The target is a DUF2313 domain-containing protein.

Target sequence: MSAFLGPIHTWLYNKILLQDAMTDAIVDFAEEKGWADGLRDKMASRYGTLETGNLEDNINTDNIHGWLQERVSLVENRLAYAVTTLLEEDPARLDEMKQAVKEFGKKRSAEGTITVKQAYEHLENTLLNGMPCDRVNQLVKDEPDLLSYRQAVEIHGPYWDMIHGNVNHYYELREALIEGMFEGSDVQYYHTGNQEYELRSRQ

Starting nanobody, numbered sequentially along the chain: EVQLVESGGGLVQPGRSLTLSCAASGFTFSPMAMGWYRQAPGKQRELVAAIIAITPIYADSVKGRFTISRDNAKNSIYLQMNSLRPEDTALYYCAAYGRTPDSKLYWGQGTQVTVSS

The two are predicted to dock like this:
């Protein structure tokens, strides 16, 4: 029985695309710096690449969830591998990669006057946190000028552990991405505890 | 108290199969990610298979030979190991990713798998 594509599938696929675009931006940066040493080809040989073209043309409608799960794993593996490979050579590269990711985030900006709720919706529409049913983030406070949430489960760790990487590098790069997306907006992003976060209106 | 209890290890000939089991107890929630690590003498502990919710991932060295599965009703994961090779000889650990703010891994005691002629 074929399932129908719905808005949730397009929503998830756009986040898959954004994460892999961030990975490509990191690799582009590494190529410009002379760090890459064939990294793009190594990533493609080990894990493959995302299909080009429209979701509707590529997706297996006989197994929509399985097809999307495979793409989540693909882009998680590609990011973890690229970053870990670059940092194995020189851990100091992380700071420069974070700046490149921040610049990438500015291109996906939530510019101007937004509420903390709209800022949270922007994060939910951009950051890849597994499948929709995984419910990775939990709201703690939801007030007009303060929204706080926590990441209730760890889902990224295994991708980094598989290649002897460090999932903290993922979270540092994610924080840089978020800082870029909210630069110039009315909202400040705070990392307030271990996997605990706040969005606050600027004063 | 969180506990992970592995079973199913043993001595087997190359080309044979084993099934490892891991029963989890003491969690106040179902862990989102669980996995199997292994450590051979003199080597780093390495993740060979994990299941994130229902999505399995595998190390290249075991892909196609090992299958991880999960039974949420029993709070258990399993590792079906087919076509075993001497290189698969290791102490196999069950692990779970907790919900705690510090993101600590919980570990079992390990079960030995020995593959030799």

All structures and outcomes here are computed predictions, not experimental measurements.

What does T100S, in the binder's CDR3, do to the starting design? By the model, the mutant is about as likely to bind, and the start is kept. Neither threonine nor serine has a steady partner on the target, so removing a methyl group probably matters little. Elsewhere, binder M32 lets go of target D134 and V153, and binder D60 loses its salt bridge to target R46, at no apparent cost.

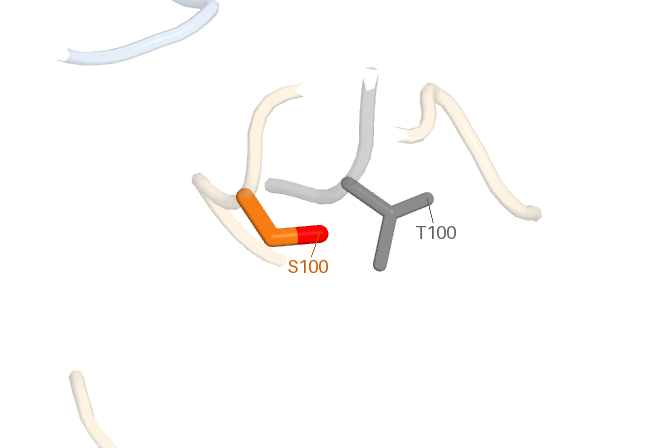
T100S is shown with the old side chain gray and the new one orange; target residues, blue in close-ups, are too distant to appear here. In every panel, a dashed line is a polar contact in that particular model; only those that persist from model to model count as bonds in the text.

How does the binder fare with Y58K and A59V in CDR2 plus Y97F in CDR3? The model finds it less likely to bind than the start. Y58 and A59 only graze target M162, whereas Y97 lies against target E154, G157, P158 and D161 and hydrogen-bonds to D161. Phenylalanine lacks the hydroxyl for that bond, a plausible cost, but the mutant cannot be placed reliably and no single mutation can be blamed.

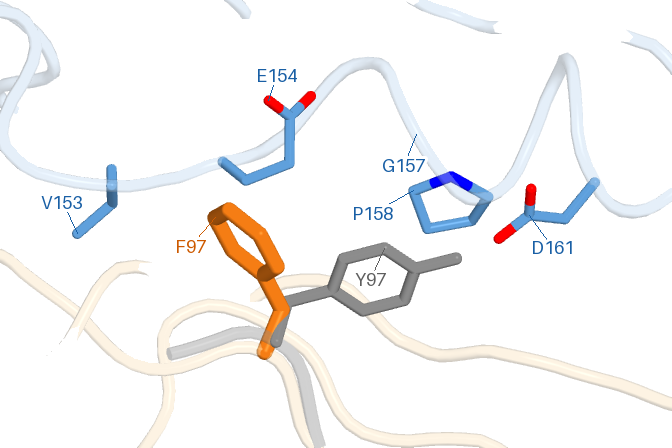
Y97F is shown with target V153, E154, G157, P158 and D161.

What about Y97L alone? Binding is predicted to be less likely than for the start. Leucine has neither the broad ring that rests against target G157 and P158 nor a hydroxyl to offer D161. With no dependable structure for the mutant, either loss could be responsible.

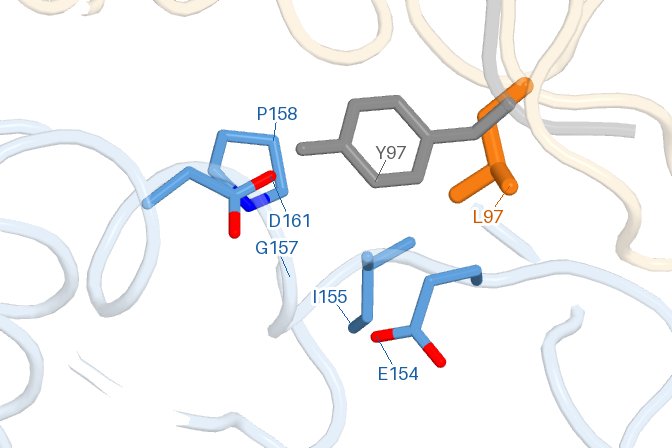
Y97L appears beside target E154, I155, G157, P158 and D161.

What follows from I57M in CDR2? This mutant is less likely to bind than the start, by the model. I57 sits on a hydrophobic patch formed by target P158, Y159 and M162. Methionine's placement is uncertain, but its longer, more flexible chain may fit there less well than branched isoleucine.

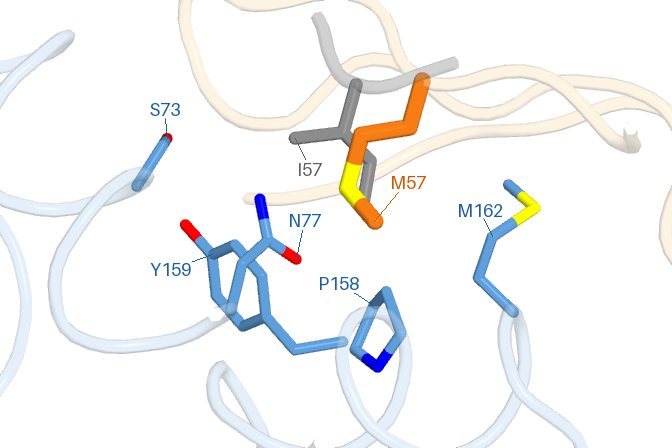
I57M is drawn with target S73, N77, P158, Y159 and M162.

How do I52W in CDR2 and D102G and S103A in CDR3 act together? They lower the modelled likelihood of binding relative to the start. I52 nestles against target I155, P158 and Y159, while D102 only brushes target N194 and S103 has no lasting contact. Tryptophan may be too bulky for isoleucine's place, though the mutant has no clear binding arrangement and the CDR3 mutations could contribute.

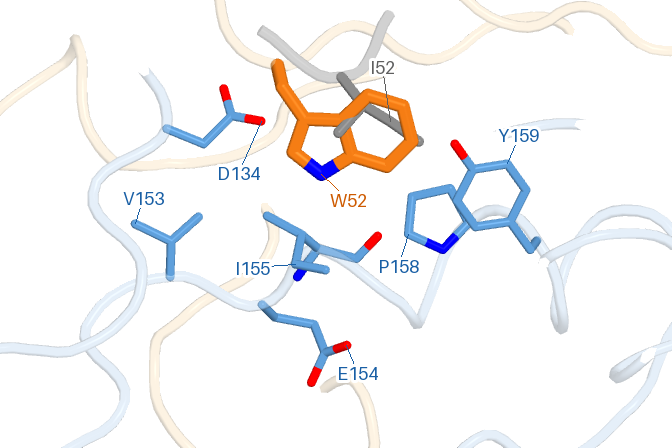
I52W is shown among target D134, V153, E154, I155, P158 and Y159.

What is the effect of A59P in CDR2? The model rates the mutant less likely to bind, so the start remains the best design so far. Alanine's faint contact with target M162 does not explain this, and the mutant's position on the target is unresolved. Proline restricts the backbone and removes an amide hydrogen, which might distort this stretch.

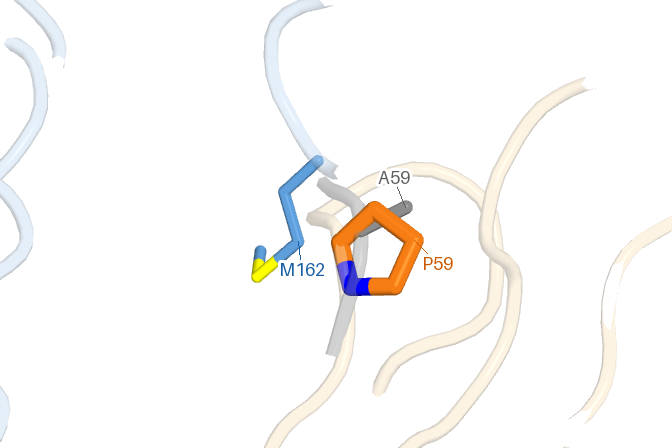
A59P is shown next to target M162.

What happens with L105K in CDR3? The mutant is far more likely to bind, by the model, and becomes the best design so far. Leucine hardly reaches target D161, whereas positively charged lysine forms a salt bridge with it, probably the main gain. The interface also shifts: binder T55 meets target Q69, and binder R99 gains contact with target R150 and a hydrogen bond to the backbone of Q151. Binder M32 leaves target D134, V153 and I155. K105 is carried forward.

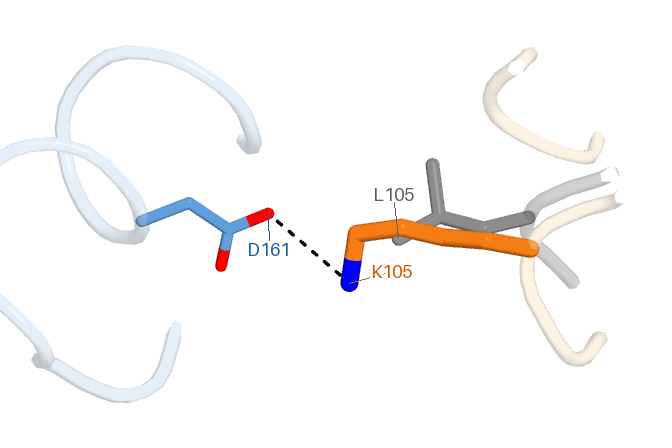
L105K is drawn with target D161.

How does this design respond to A33H in CDR1 with R99F and P101T in CDR3? Predicted binding becomes far less likely. Although close to the like-charged target R150, R99 hydrogen-bonds to the backbones of target Q151 and N194 and forms a salt bridge with E196. P101 rests on target Y171 and Q195, and A33 skims target E154 and P158. Phenylalanine cannot replace arginine's polar side-chain contacts, but the mutant has no reliable placement, and the three effects cannot be separated.

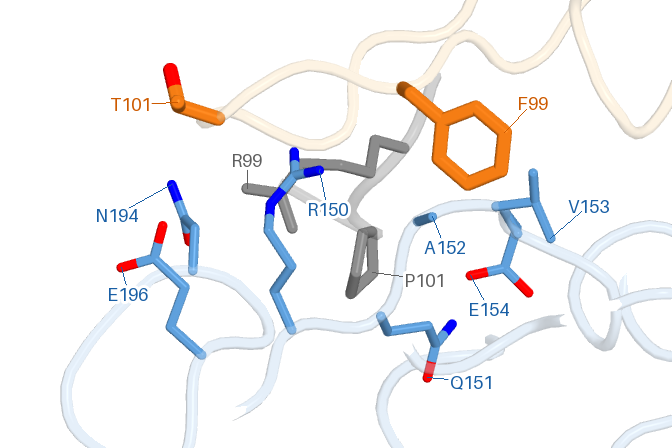
R99F and P101T appear with target R150, Q151, A152, N194 and E196.

What does D102N in CDR3 change? The model finds binding about equally likely, and the L105K design stays. Aspartate lies against target N194, while the similarly sized but neutral asparagine lightly touches target N168. Binder R99 also loses its salt bridge to target E196, suggesting that this pairing is dispensable.

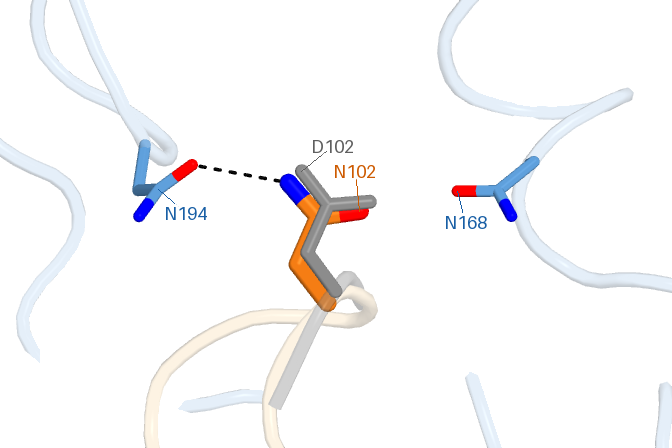
D102N is shown with target N168 and N194.

What comes of S30T in CDR1 combined with A50L and T55L in CDR2? By the model, this mutant is far less likely to bind than the best design so far. S30 has no steady partner, but A50 sits against target P158, and T55 contacts and hydrogen-bonds to target Q69. Leucine could crowd the first site and has no hydroxyl for the second. Both explanations are tentative, since the mutations come together and the new contacts cannot be established.

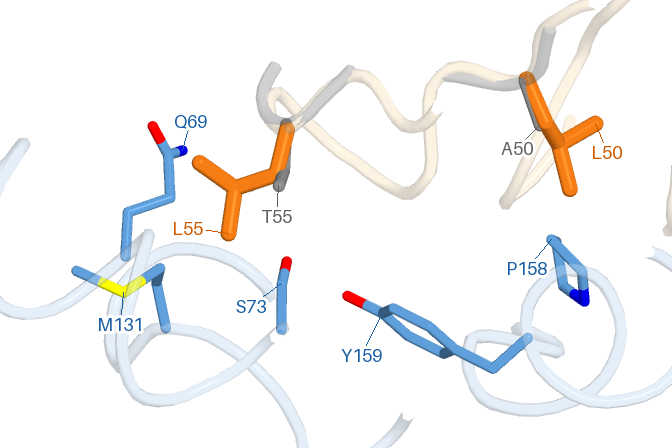
T55L and A50L are drawn with target Q69, S73, M131, P158 and Y159.

How does P101S in CDR3 compare with the best design so far? It is less likely to bind, according to the model. Proline's ring lies against target Y171 and Q195, whereas serine makes only glancing contact with target V167, N168 and Y171. Binder R99 also loses hydrogen bonds to the backbones of target Q151 and N194, so proline may both supply a nonpolar surface and hold the loop in shape.

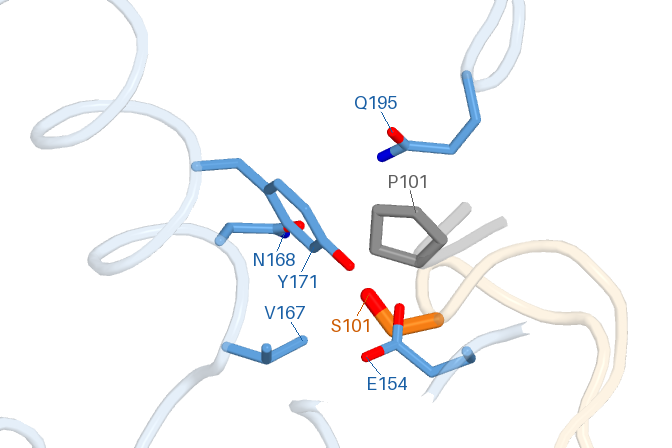
P101S appears with target E154, V167, N168, Y171 and Q195.

What does Y58L in CDR2 do? It makes binding less likely in the model and is not kept. Tyrosine and leucine both just brush target M162, but the neighbouring binder residue I57 loses contact with target P158. Tyrosine may therefore act indirectly, by positioning I57.

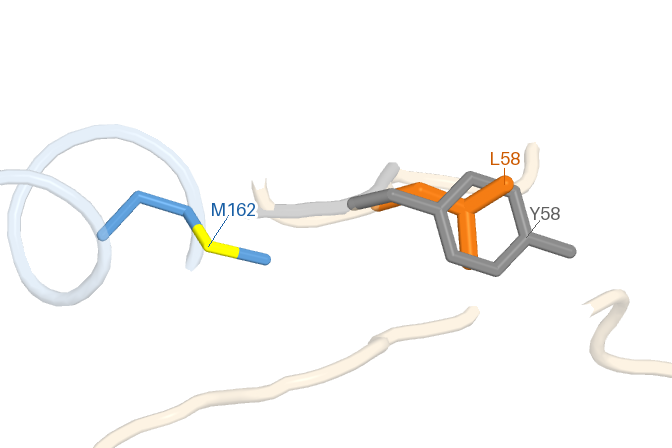
Y58L is shown beside target M162.

And F29L in CDR1? The model judges this mutant far less likely to bind than the best design so far. Neither side chain steadily touches the target, so direct contacts give no explanation. Binder M32 returns to target D134, V153 and I155, while binder R99 loses its contact and hydrogen bond with target Q151. Phenylalanine here often supports a nanobody's loops from within, and the smaller leucine may let them shift.

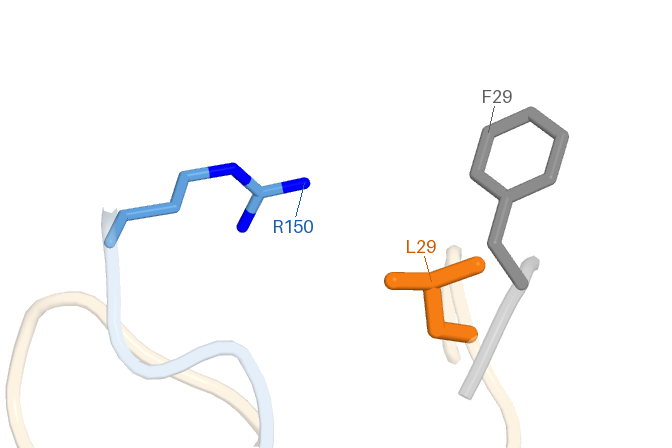
F29L is drawn with target R150.

How does Y58I turn out? Binding is again predicted to be less likely than for the best design so far. Isoleucine keeps the marginal contact with target M162, and binder I57 comes away from target P158, just as with Y58L. Two aliphatic replacements with the same effect suggest that hydrophobicity alone cannot stand in for tyrosine.

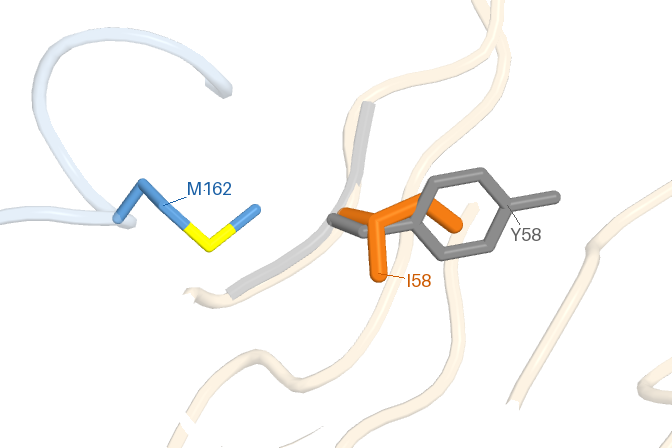
Y58I appears next to target M162.

What results from I52Q and I54V in CDR2 together with D102N in CDR3? The mutant is more likely to bind, by the model, and all three mutations join L105K in the best design so far. Q52 gives up isoleucine's contacts with target P158 and Y159 but stays against I155 and hydrogen-bonds to its backbone. V54 settles on target C133, whereas I54 only grazes target H65 and Q69. N102 trades contact with target N194 for a hydrogen bond to N168.

The binder's backbone also gains hydrogen bonds, from A53 to target D134 and from R99 to the backbone of target E154. This added polar pairing may explain the gain. D102N alone makes little difference, which points toward the CDR2 mutations or the combination, without singling out either I52Q or I54V.

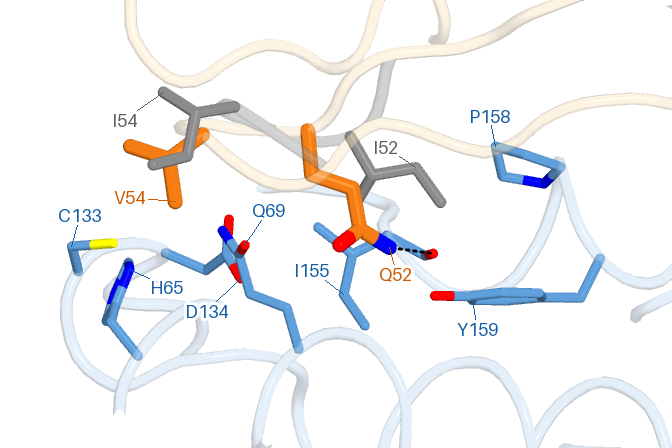
I52Q and I54V are shown with target H65, Q69, C133, D134, I155, P158 and Y159.

What does A59F in CDR2 do to this design? The modelled likelihood of binding falls sharply, and the mutation is not kept. Phenylalanine makes fuller contact with target M162 than alanine does, so the contacts do not account for the loss. The large ring may strain its surroundings in the binder.

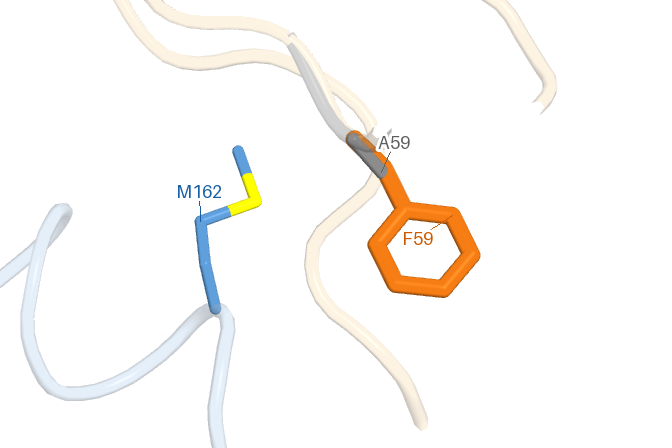
A59F is drawn beside target M162.

The best design overall carries I52Q, I54V, D102N and L105K. By the model it is far more likely to bind than the start, and its interface is predicted with confidence.

Final sequence: EVQLVESGGGLVQPGRSLTLSCAASGFTFSPMAMGWYRQAPGKQRELVAAIQAVTPIYADSVKGRFTISRDNAKNSIYLQMNSLRPEDTALYYCAAYGRTPNSKKYWGQGTQVTVSS

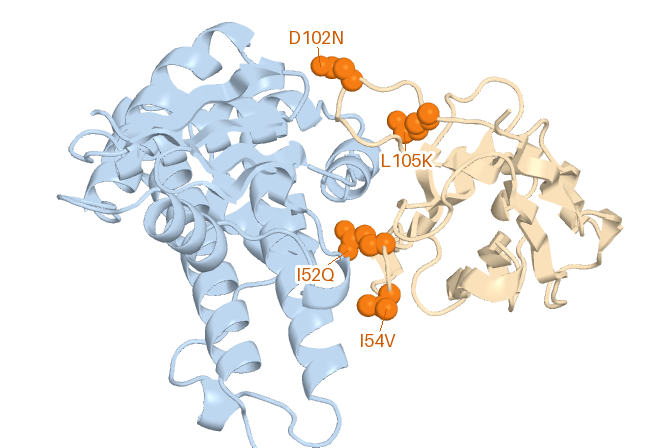
The whole final complex is shown with the target pale blue, the binder pale orange and the side chains at I52Q, I54V, D102N and L105K as orange spheres.

Against this target, the predictions favor a binder that surrounds target D161 with polar partners: a positive charge at binder position 105, the clearest single gain, and hydrogen bonds from tyrosines at 37 and 97. The neighbouring target patch of P158, Y159 and M162 suits closely fitting nonpolar side chains, supplied by binder L47, a small A50 and a branched I57. Framework residues Q44 and D60 add a hydrogen bond to target H164 and a salt bridge to target R46, respectively.

Around this core, the predictions favor hydrogen bonds with compact packing alongside. In CDR2, Q52 bonds to the backbone of target I155 and T55 to target Q69, while A53 and V54 cover target C133. In CDR3, R99 engages the target backbone at Q151, E154 and N194, T100 and N102 bond to target N194 and N168, and a rigid P101 lies against target Y171 and Q195.

The predictions also favor keeping binder F29, Y58 and A59, although they touch the target little or not at all. They argue against leucine at 29 or 97, methionine at 57, leucine or isoleucine at 58, proline or phenylalanine at 59, and serine at 101. Bulkier residues at 50 and 52 and hydrophobic ones at 55 and 99 also look unfavorable, though that evidence comes only from combined mutations.